User: An arginine on one of the target's helices sits among this antibody's heavy-chain loops. What surrounds it? The target is p53 and DNA damage-regulated protein 1 from Mucoromycota.

Target: MDLASQLEQAFAERERIADEILTNKQAVIDYDRRRNSNREGLRQFKNLRSDKKAWINMGNMFVKLPVEDAKKHIEREQNELSEKIDTARATIKNKTQVLEKLEGKDRLKGFDLKAISSDDLYGIARK

Starting Fv: VH: QVQLVQSGAEVKKPGASVKVSCKAFGYTFTDYIIHWVRQAPGQGLEWVGWIDPLFDIINYAQKFQGRVTMTRDTSISTAYMELSRLRSDDTAVYYCARAIGYMGELDIWGQGTMVTVSS VL: DIQMTQSPSSVSASVGDRVTIACRASESVSSYLNWYQQRPGKAPQLLIYAASNLQSGVPSRFSGSGSGTDFTLTINSLQPEDFATYYCQQGFMDPATFGGGTKLEIK

A model of the two together, with the target as the first chain:
Amino acid sequence: MDLASQLEQAFAERERIADEILTNKQAVIDYDRRRNSNREGLRQFKNLRSDKKAWINMGNMFVKLPVEDAKKHIEREQNELSEKIDTARATIKNKTQVLEKLEGKDRLKGFDLKAISSDDLYGIARK
Amino acid sequence: QVQLVQSGAEVKKPGASVKVSCKAFGYTFTDYIIHWVRQAPGQGLEWVGWIDPLFDIINYAQKFQGRVTMTRDTSISTAYMELSRLRSDDTAVYYCARAIGYMGELDIWGQGTMVTVSS
Amino acid sequence: DIQMTQSPSSVSASVGDRVTIACRASESVSSYLNWYQQRPGKAPQLLIYAASNLQSGVPSRFSGSGSGTDFTLTINSLQPEDFATYYCQQGFMDPATFGGGTKLEIK
Repeated sequence: MDLASQLEQAFAERERIADEILTNKQAVIDYDRRRNSNREGLRQFKNLRSDKKAWINMGNMFVKLPVEDAKKHIEREQNELSEKIDTARATIKNKTQVLEKLEGKDRLKGFDLKAISSDDLYGIARK
Repeated sequence: QVQLVQSGAEVKKPGASVKVSCKAFGYTFTDYIIHWVRQAPGQGLEWVGWIDPLFDIINYAQKFQGRVTMTRDTSISTAYMELSRLRSDDTAVYYCARAIGYMGELDIWGQGTMVTVSS
Repeated sequence: DIQMTQSPSSVSASVGDRVTIACRASESVSSYLNWYQQRPGKAPQLLIYAASNLQSGVPSRFSGSGSGTDFTLTINSLQPEDFATYYCQQGFMDPATFGGGTKLEIK
């Protein structure tokens, strides 16, 4: 494998890992927005009797449920969202460490690669 | 009037624990997330963690994991932060602050609780 | 962790001046950027949330702008009560992190 092919493979691997990091960062944003929206929904239920029905967002659809059942769903979902956020953050941390090791490995092999800037890593995500 | 009122100043020896209280007034306690933030003398602000008082869900900064415990008592609208195995570099003013969301726009702050750790 | 760098660390200004404080994040925080004012011996107070939204009760001489990594707090026509320390804070990723602060002093 010649030097130009080695550089292309190093960039491709680093870009794939950077894309995984950005995907998980977006997931954290989306899950957090959902947790916040669920709390807003609970505030709107305060003035409703427990046997009244309300529309709640259950992902890709709205479902009309009694307020009591909607509260139980939200409580379960808050725990699930928190777990998904923790998982996404752990993935971000692990993949960031992998990316740092790849940059160090390239330097140990004598490649004169400059450190990838945050602009280079996040160019697509900055839209 | 919406406010958070914290417990009084504490002087502790290294290795001890401290528990700071934060009582909410003028709003529904469980509607907001409570964050804890500390400030060493002459220094900036450092996030310790948050608690969701409605669902009893917590999230601690990694630096404090294993030493901090955040709890609440919804019957008296009070949040607590306990920090154990105190060191001199834990000397700081500890603030509670509320936020509408988990990632925190901290719109109301307590007055702060000075914790001094000295031998 | 996302590092928040404020500049300048201190600034001297006169009543009536316009002051601009910069905050730079080490990674994009989208618009999850808040600004706080802390007067000596007091708790911080929220000024600006989500980069550009003025908190209720905050005078209109305060404004915020930016997104991604670069954010600015601007104070038009400084008043005596504005001499304080200002902090930015990202609310995008755990741990929430604050800038090092900018102390605004009277000239």

Expert: That is target R39, numbering each chain sequentially. Heavy-chain D52 pairs with its charge, the T30 and D31 backbones hydrogen-bond to it, and I33 and Y102 lie against it. The light chain meets target K25, I29, R89 and I92. Every structure and outcome here is computed, not measured in a lab.

User: With the start as the baseline, how does heavy-chain I33P rank?

Expert: Far below it in predicted binding. I33 rests against target R39, and the mutant has no reliable placement. Proline may distort the backbone beside that arginine.

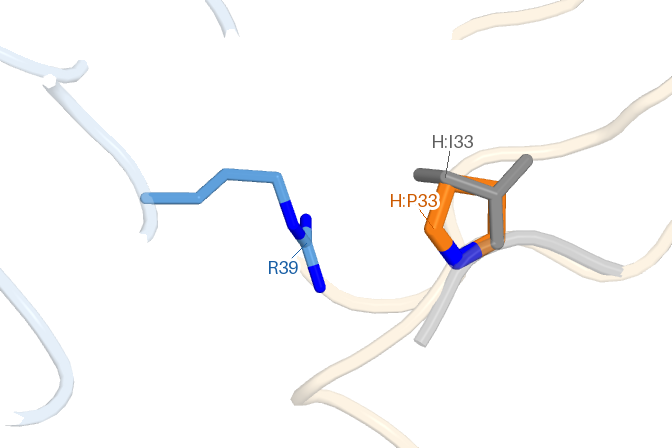
Heavy-chain I33P beside target R39, with the old side chain gray, the new orange and the target blue. In every panel, a dashed line is a polar contact in that particular model; the text goes by what most predictions agree on, which may be fewer bonds.

User: Where does heavy-chain D31Y with L54E and Y102R stand?

Expert: Far behind, as modelled, with no dependable pose. D31 engages target R39, R43 and K46; L54 touches target L42; Y102 meets target R35, N36, R39 and Q78. Another arginine here could be repelled, though no substitution is isolated.

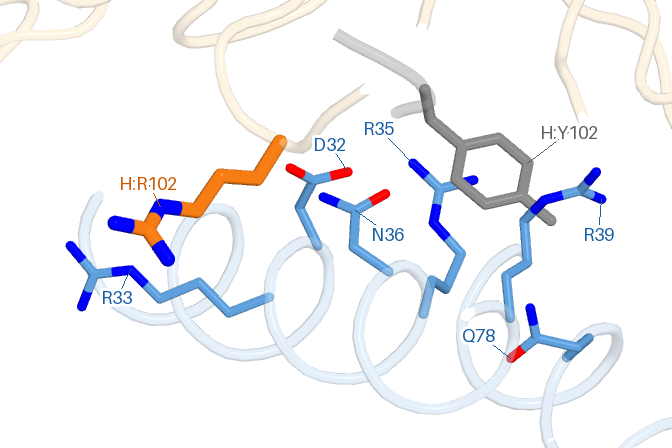
Heavy-chain Y102R with target R35, N36, R39 and Q78.

User: Up, down or flat after heavy-chain D31Y and W50D with light-chain Y32D?

Expert: Predicted binding is sharply down, and the placement uncertain. Heavy-chain W50 and light-chain Y32 only graze the target, but may support the loops. Tyrosine also cannot keep D31's salt bridge to target K46.

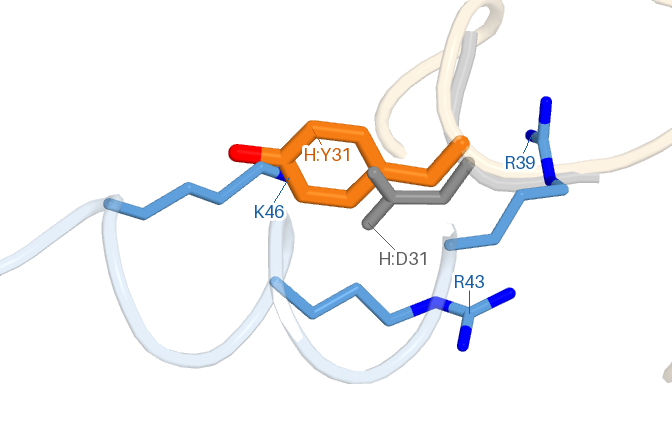
Heavy-chain D31Y with target R39, R43 and K46.

User: How does light-chain D94G rank?

Expert: Above the baseline in the prediction, so it carries forward. Aspartate forms a salt bridge with target R89, which glycine scarcely reaches, and light-chain E27 loses its bridge to target K25. The contacts don't explain the gain.

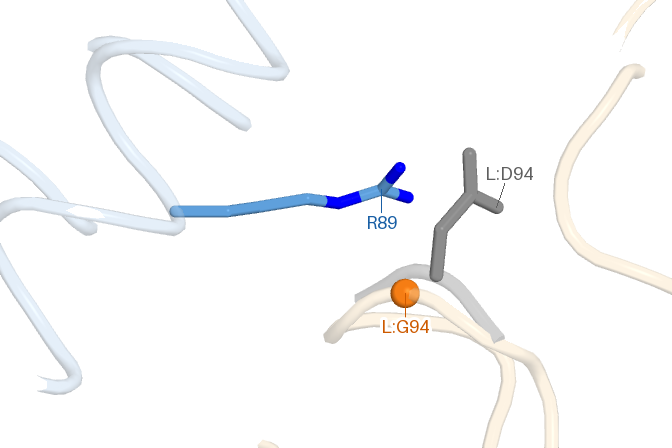
Light-chain D94G beside target R89.

User: Where does heavy-chain D31T with light-chain S30Y and G94D stand?

Expert: It is predicted far behind, without a settled pose. Threonine removes the charge that pairs with target R43 and K46 in this baseline, tyrosine adds bulk near target I29, and G94D reverses the previous gain. Any could contribute.

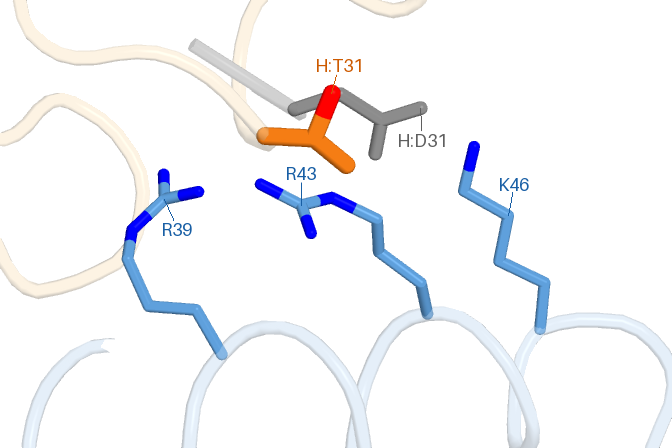
Heavy-chain D31T with target R39, R43 and K46.

User: Up, down or flat with light-chain E27F and S28D?

Expert: Up in predicted binding, making this the baseline. E27 only brushes target T96, whereas phenylalanine lies against target K93 and T96, plausibly using their nonpolar carbons. Position 28 trades a hydrogen bond to target D119 for a salt bridge with target K25, and light-chain M93 gains contact with target K93. The credit belongs to the pair.

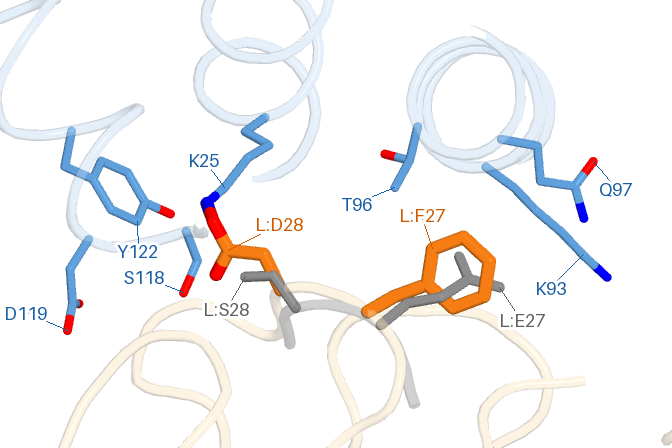
Light-chain E27F and S28D with target K25, K93, T96 and D119.

User: How should light-chain F27Q, F92Y and M93D be ranked?

Expert: Far below the baseline, as computed, with no trustworthy pose. F27 covers target K93 and T96, F92 target K25 and V28, and M93 target R89, I92 and K93. More polar replacements probably suit this packing poorly, despite the positive charges nearby.

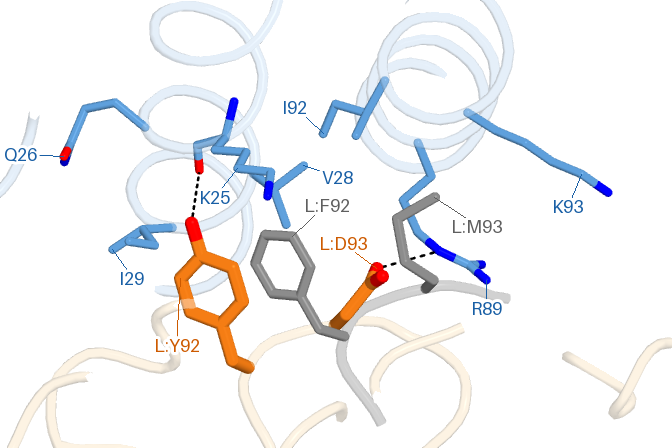
Light-chain F92Y and M93D with target K25, V28, R89, I92 and K93.

User: Where do heavy-chain F55L and light-chain D28S leave binding?

Expert: Far behind in the prediction. F55 nestles among target L42, I74, E75 and Q78, while D28 pairs with target K25. Neither replacement holds a consistent contact. The pose shifts, separating heavy-chain I57 from target Q78 and N79, and light-chain F27 from target T96. Both chains may be losing an anchor.

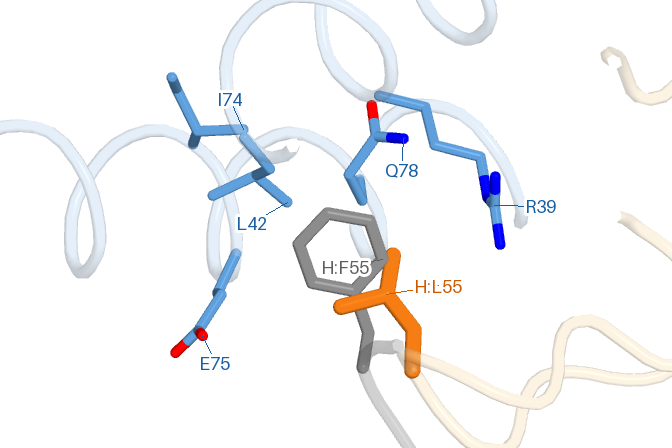
Heavy-chain F55L with target L42, I74, E75 and Q78.

User: Up, down or flat after heavy-chain T30E and light-chain F92K?

Expert: Steeply down, as predicted binding goes, and the mutant cannot be placed reliably. T30 bonds to target R39 through its backbone, so a new charge need not help. Lysine replaces a ring lying against target K25 and V28, and may be repelled by target K25 and R89.

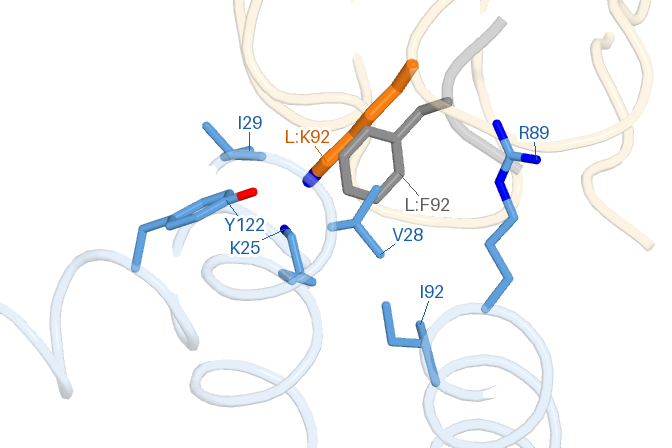
Light-chain F92K with target K25, V28 and R89.

User: How does heavy-chain D31Y with G101A and Y102D rank?

Expert: Far below in modelled binding, with an unresolved pose. D31's charge goes, alanine adds bulk near target N36, and aspartate replaces the ring against target R35 and R39. Both charges at 102 appear in poor mutants, suggesting the ring matters, though both also carry D31Y.

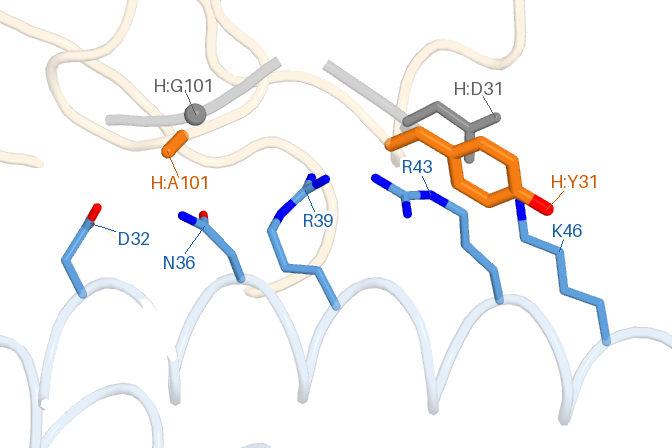
Heavy-chain D31Y and G101A with target N36, R39, R43 and K46.

User: Where does heavy-chain D31W with light-chain M93F and P95E stand?

Expert: Ahead in predicted binding, and all three enter the baseline. W31 still lies against target R43 and bonds to target R39, but gives up the backbone bond to R43 and the bridge to K46. F93 covers target R89, I92 and K93, as methionine does, while position 95 makes no lasting contact either way.

Elsewhere, heavy-chain F55 reaches target R39, Y102 bonds to target N36, and M103 meets target V28, while heavy-chain I33 and I57 lose their packing. The new rings may seat the interface better, but their individual effects are unknown.

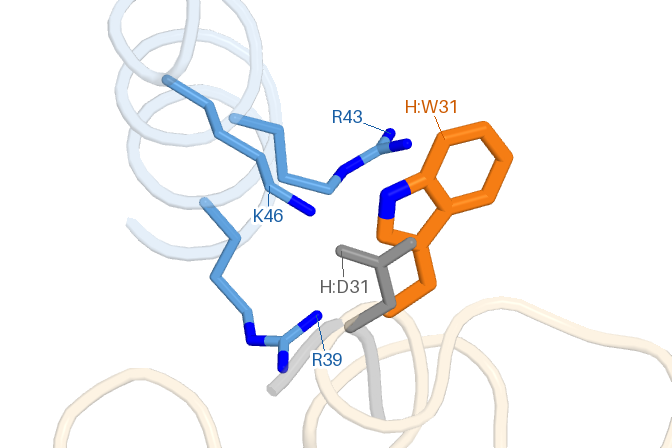
Heavy-chain D31W with target R39, R43 and K46.

User: Up, down or flat for light-chain D28Y and G94R?

Expert: Far down in the prediction, with no convincing placement. Tyrosine cannot form D28's salt bridge to target K25, and arginine puts bulk and positive charge beside target R89. Both plausibly worsen the charge match.

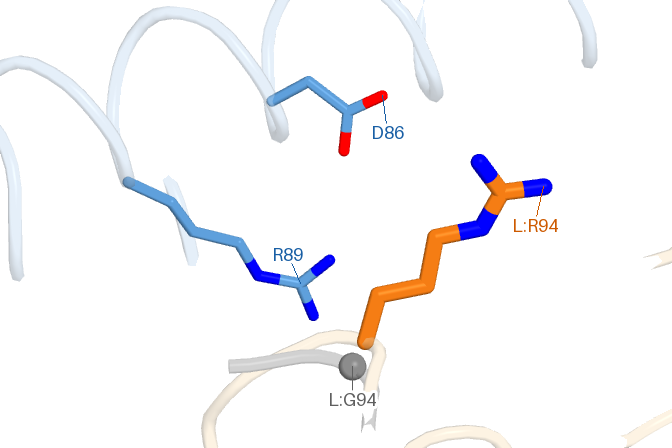
Light-chain G94R with target D86 and R89.

User: How do light-chain F27E, F93G and G94E rank together?

Expert: Far below the baseline in computed binding. E27 loses the ring's hold on target K93 and T96. G93 offers just a backbone hydrogen bond to target R89 in place of broad packing, and heavy-chain F55 leaves target R39. E94 does rest against target R89, apparently without making up for the rings.

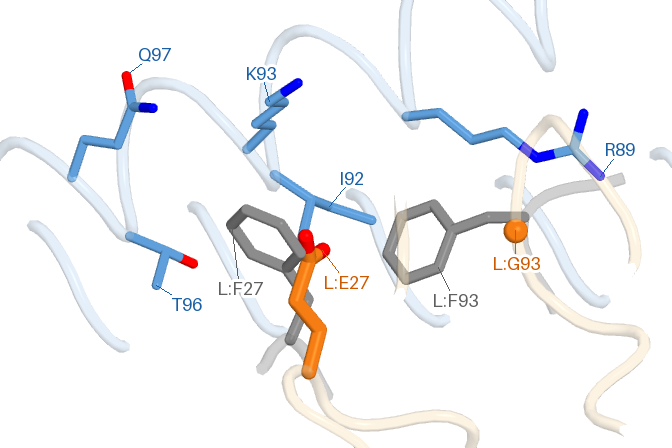
Light-chain F93G and F27E with target R89, I92, K93 and T96.

User: Where do heavy-chain W31Y and Y32W with light-chain F27Q stand?

Expert: Far behind, as modelled. Y31 keeps tryptophan's contacts and adds a backbone bond to target R43, while position 32 still only skims target R39. Q27 retains target T96 but loses K93. Heavy-chain Y102 also loses its bond to target N36, and M103 its contact with target V28. F27Q is a plausible cause, though not isolated.

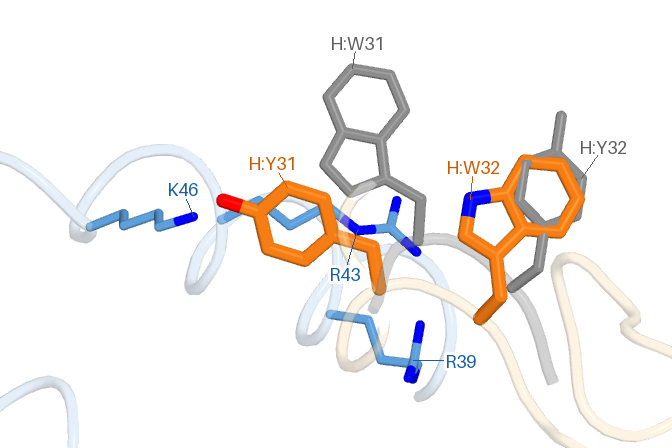
Heavy-chain W31Y and Y32W with target R39, R43 and K46.

User: Up, down or flat after light-chain D28S, F92L and F93V?

Expert: Expected binding is sharply down, with no clear pose. The charge partner for target K25 goes, as do the rings spanning target K25, V28, R89, I92 and K93. Smaller hydrophobic side chains may not cover that surface.

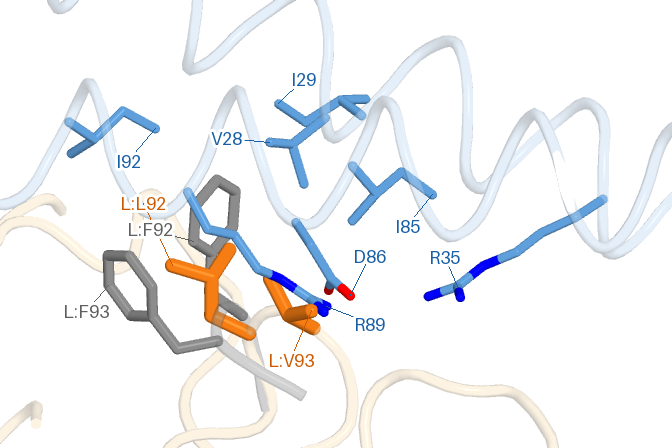
Light-chain F92L and F93V with target V28, I29, R89 and I92.

User: How does light-chain F27S rank?

Expert: Below the baseline in predicted binding. Serine hardly reaches target K93 and T96, where phenylalanine sits closely. Heavy-chain Y102 again loses target N36, and M103 target V28. This lone substitution suggests the ring helps steady the wider interface.

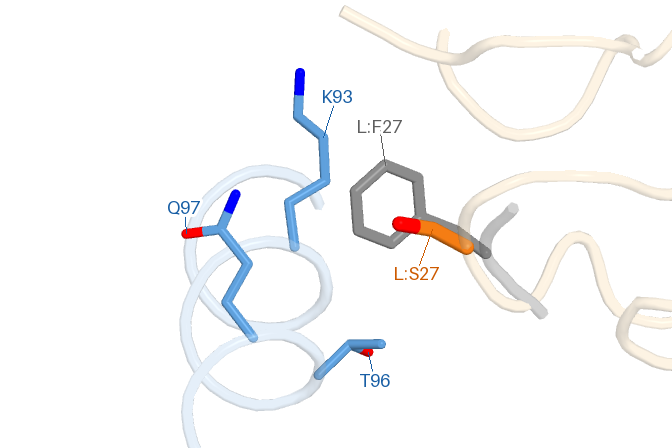
Light-chain F27S with target K93, T96 and Q97.

User: Which design is best overall?

Expert: The one carrying heavy-chain D31W and light-chain E27F, S28D, M93F, D94G and P95E. Its predicted binding is far better than the start's, and its interface is confidently modelled.

Final Fv: VH: QVQLVQSGAEVKKPGASVKVSCKAFGYTFTWYIIHWVRQAPGQGLEWVGWIDPLFDIINYAQKFQGRVTMTRDTSISTAYMELSRLRSDDTAVYYCARAIGYMGELDIWGQGTMVTVSS VL: DIQMTQSPSSVSASVGDRVTIACRASFDVSSYLNWYQQRPGKAPQLLIYAASNLQSGVPSRFSGSGSGTDFTLTINSLQPEDFATYYCQQGFFGEATFGGGTKLEIK

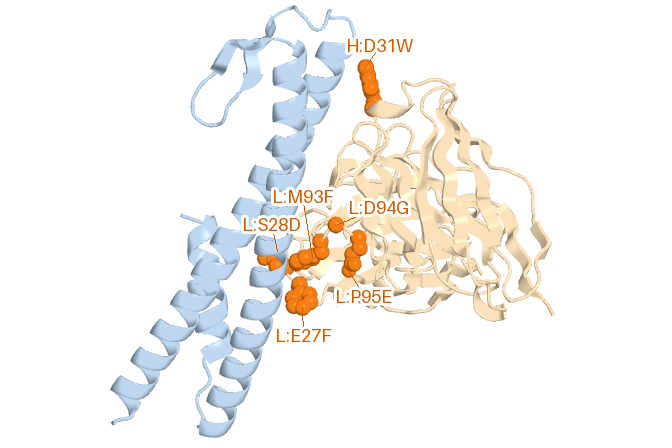
The final complex, with the target pale blue, the binder pale orange and side chains that differ from the start as orange spheres.

User: What does this target want from a binder?

Expert: The predictions favor aromatic rings laid along its arginines and lysines, with a few well-placed acids. Around target R39, that means heavy-chain D52 for the salt bridge, backbone bonds from positions 30 and 31, nonpolar L54, and rings at W31, F55 and Y102. Heavy-chain M103 adds packing against target V28 and D32.

On the light chain, they favor phenylalanines at 27, 92 and 93 across target K25, V28 and the R89 to T96 stretch, aspartate at 28 facing target K25, and glycine at 94. Light-chain F27 and G94 have support from single substitutions, while most other preferences rest on combined changes or contacts alone.

They disfavor proline at heavy-chain 33 and mutants that add positive charge near the target's basic residues, shrink the contacting rings, or replace those rings with acids, however positive the surface looks.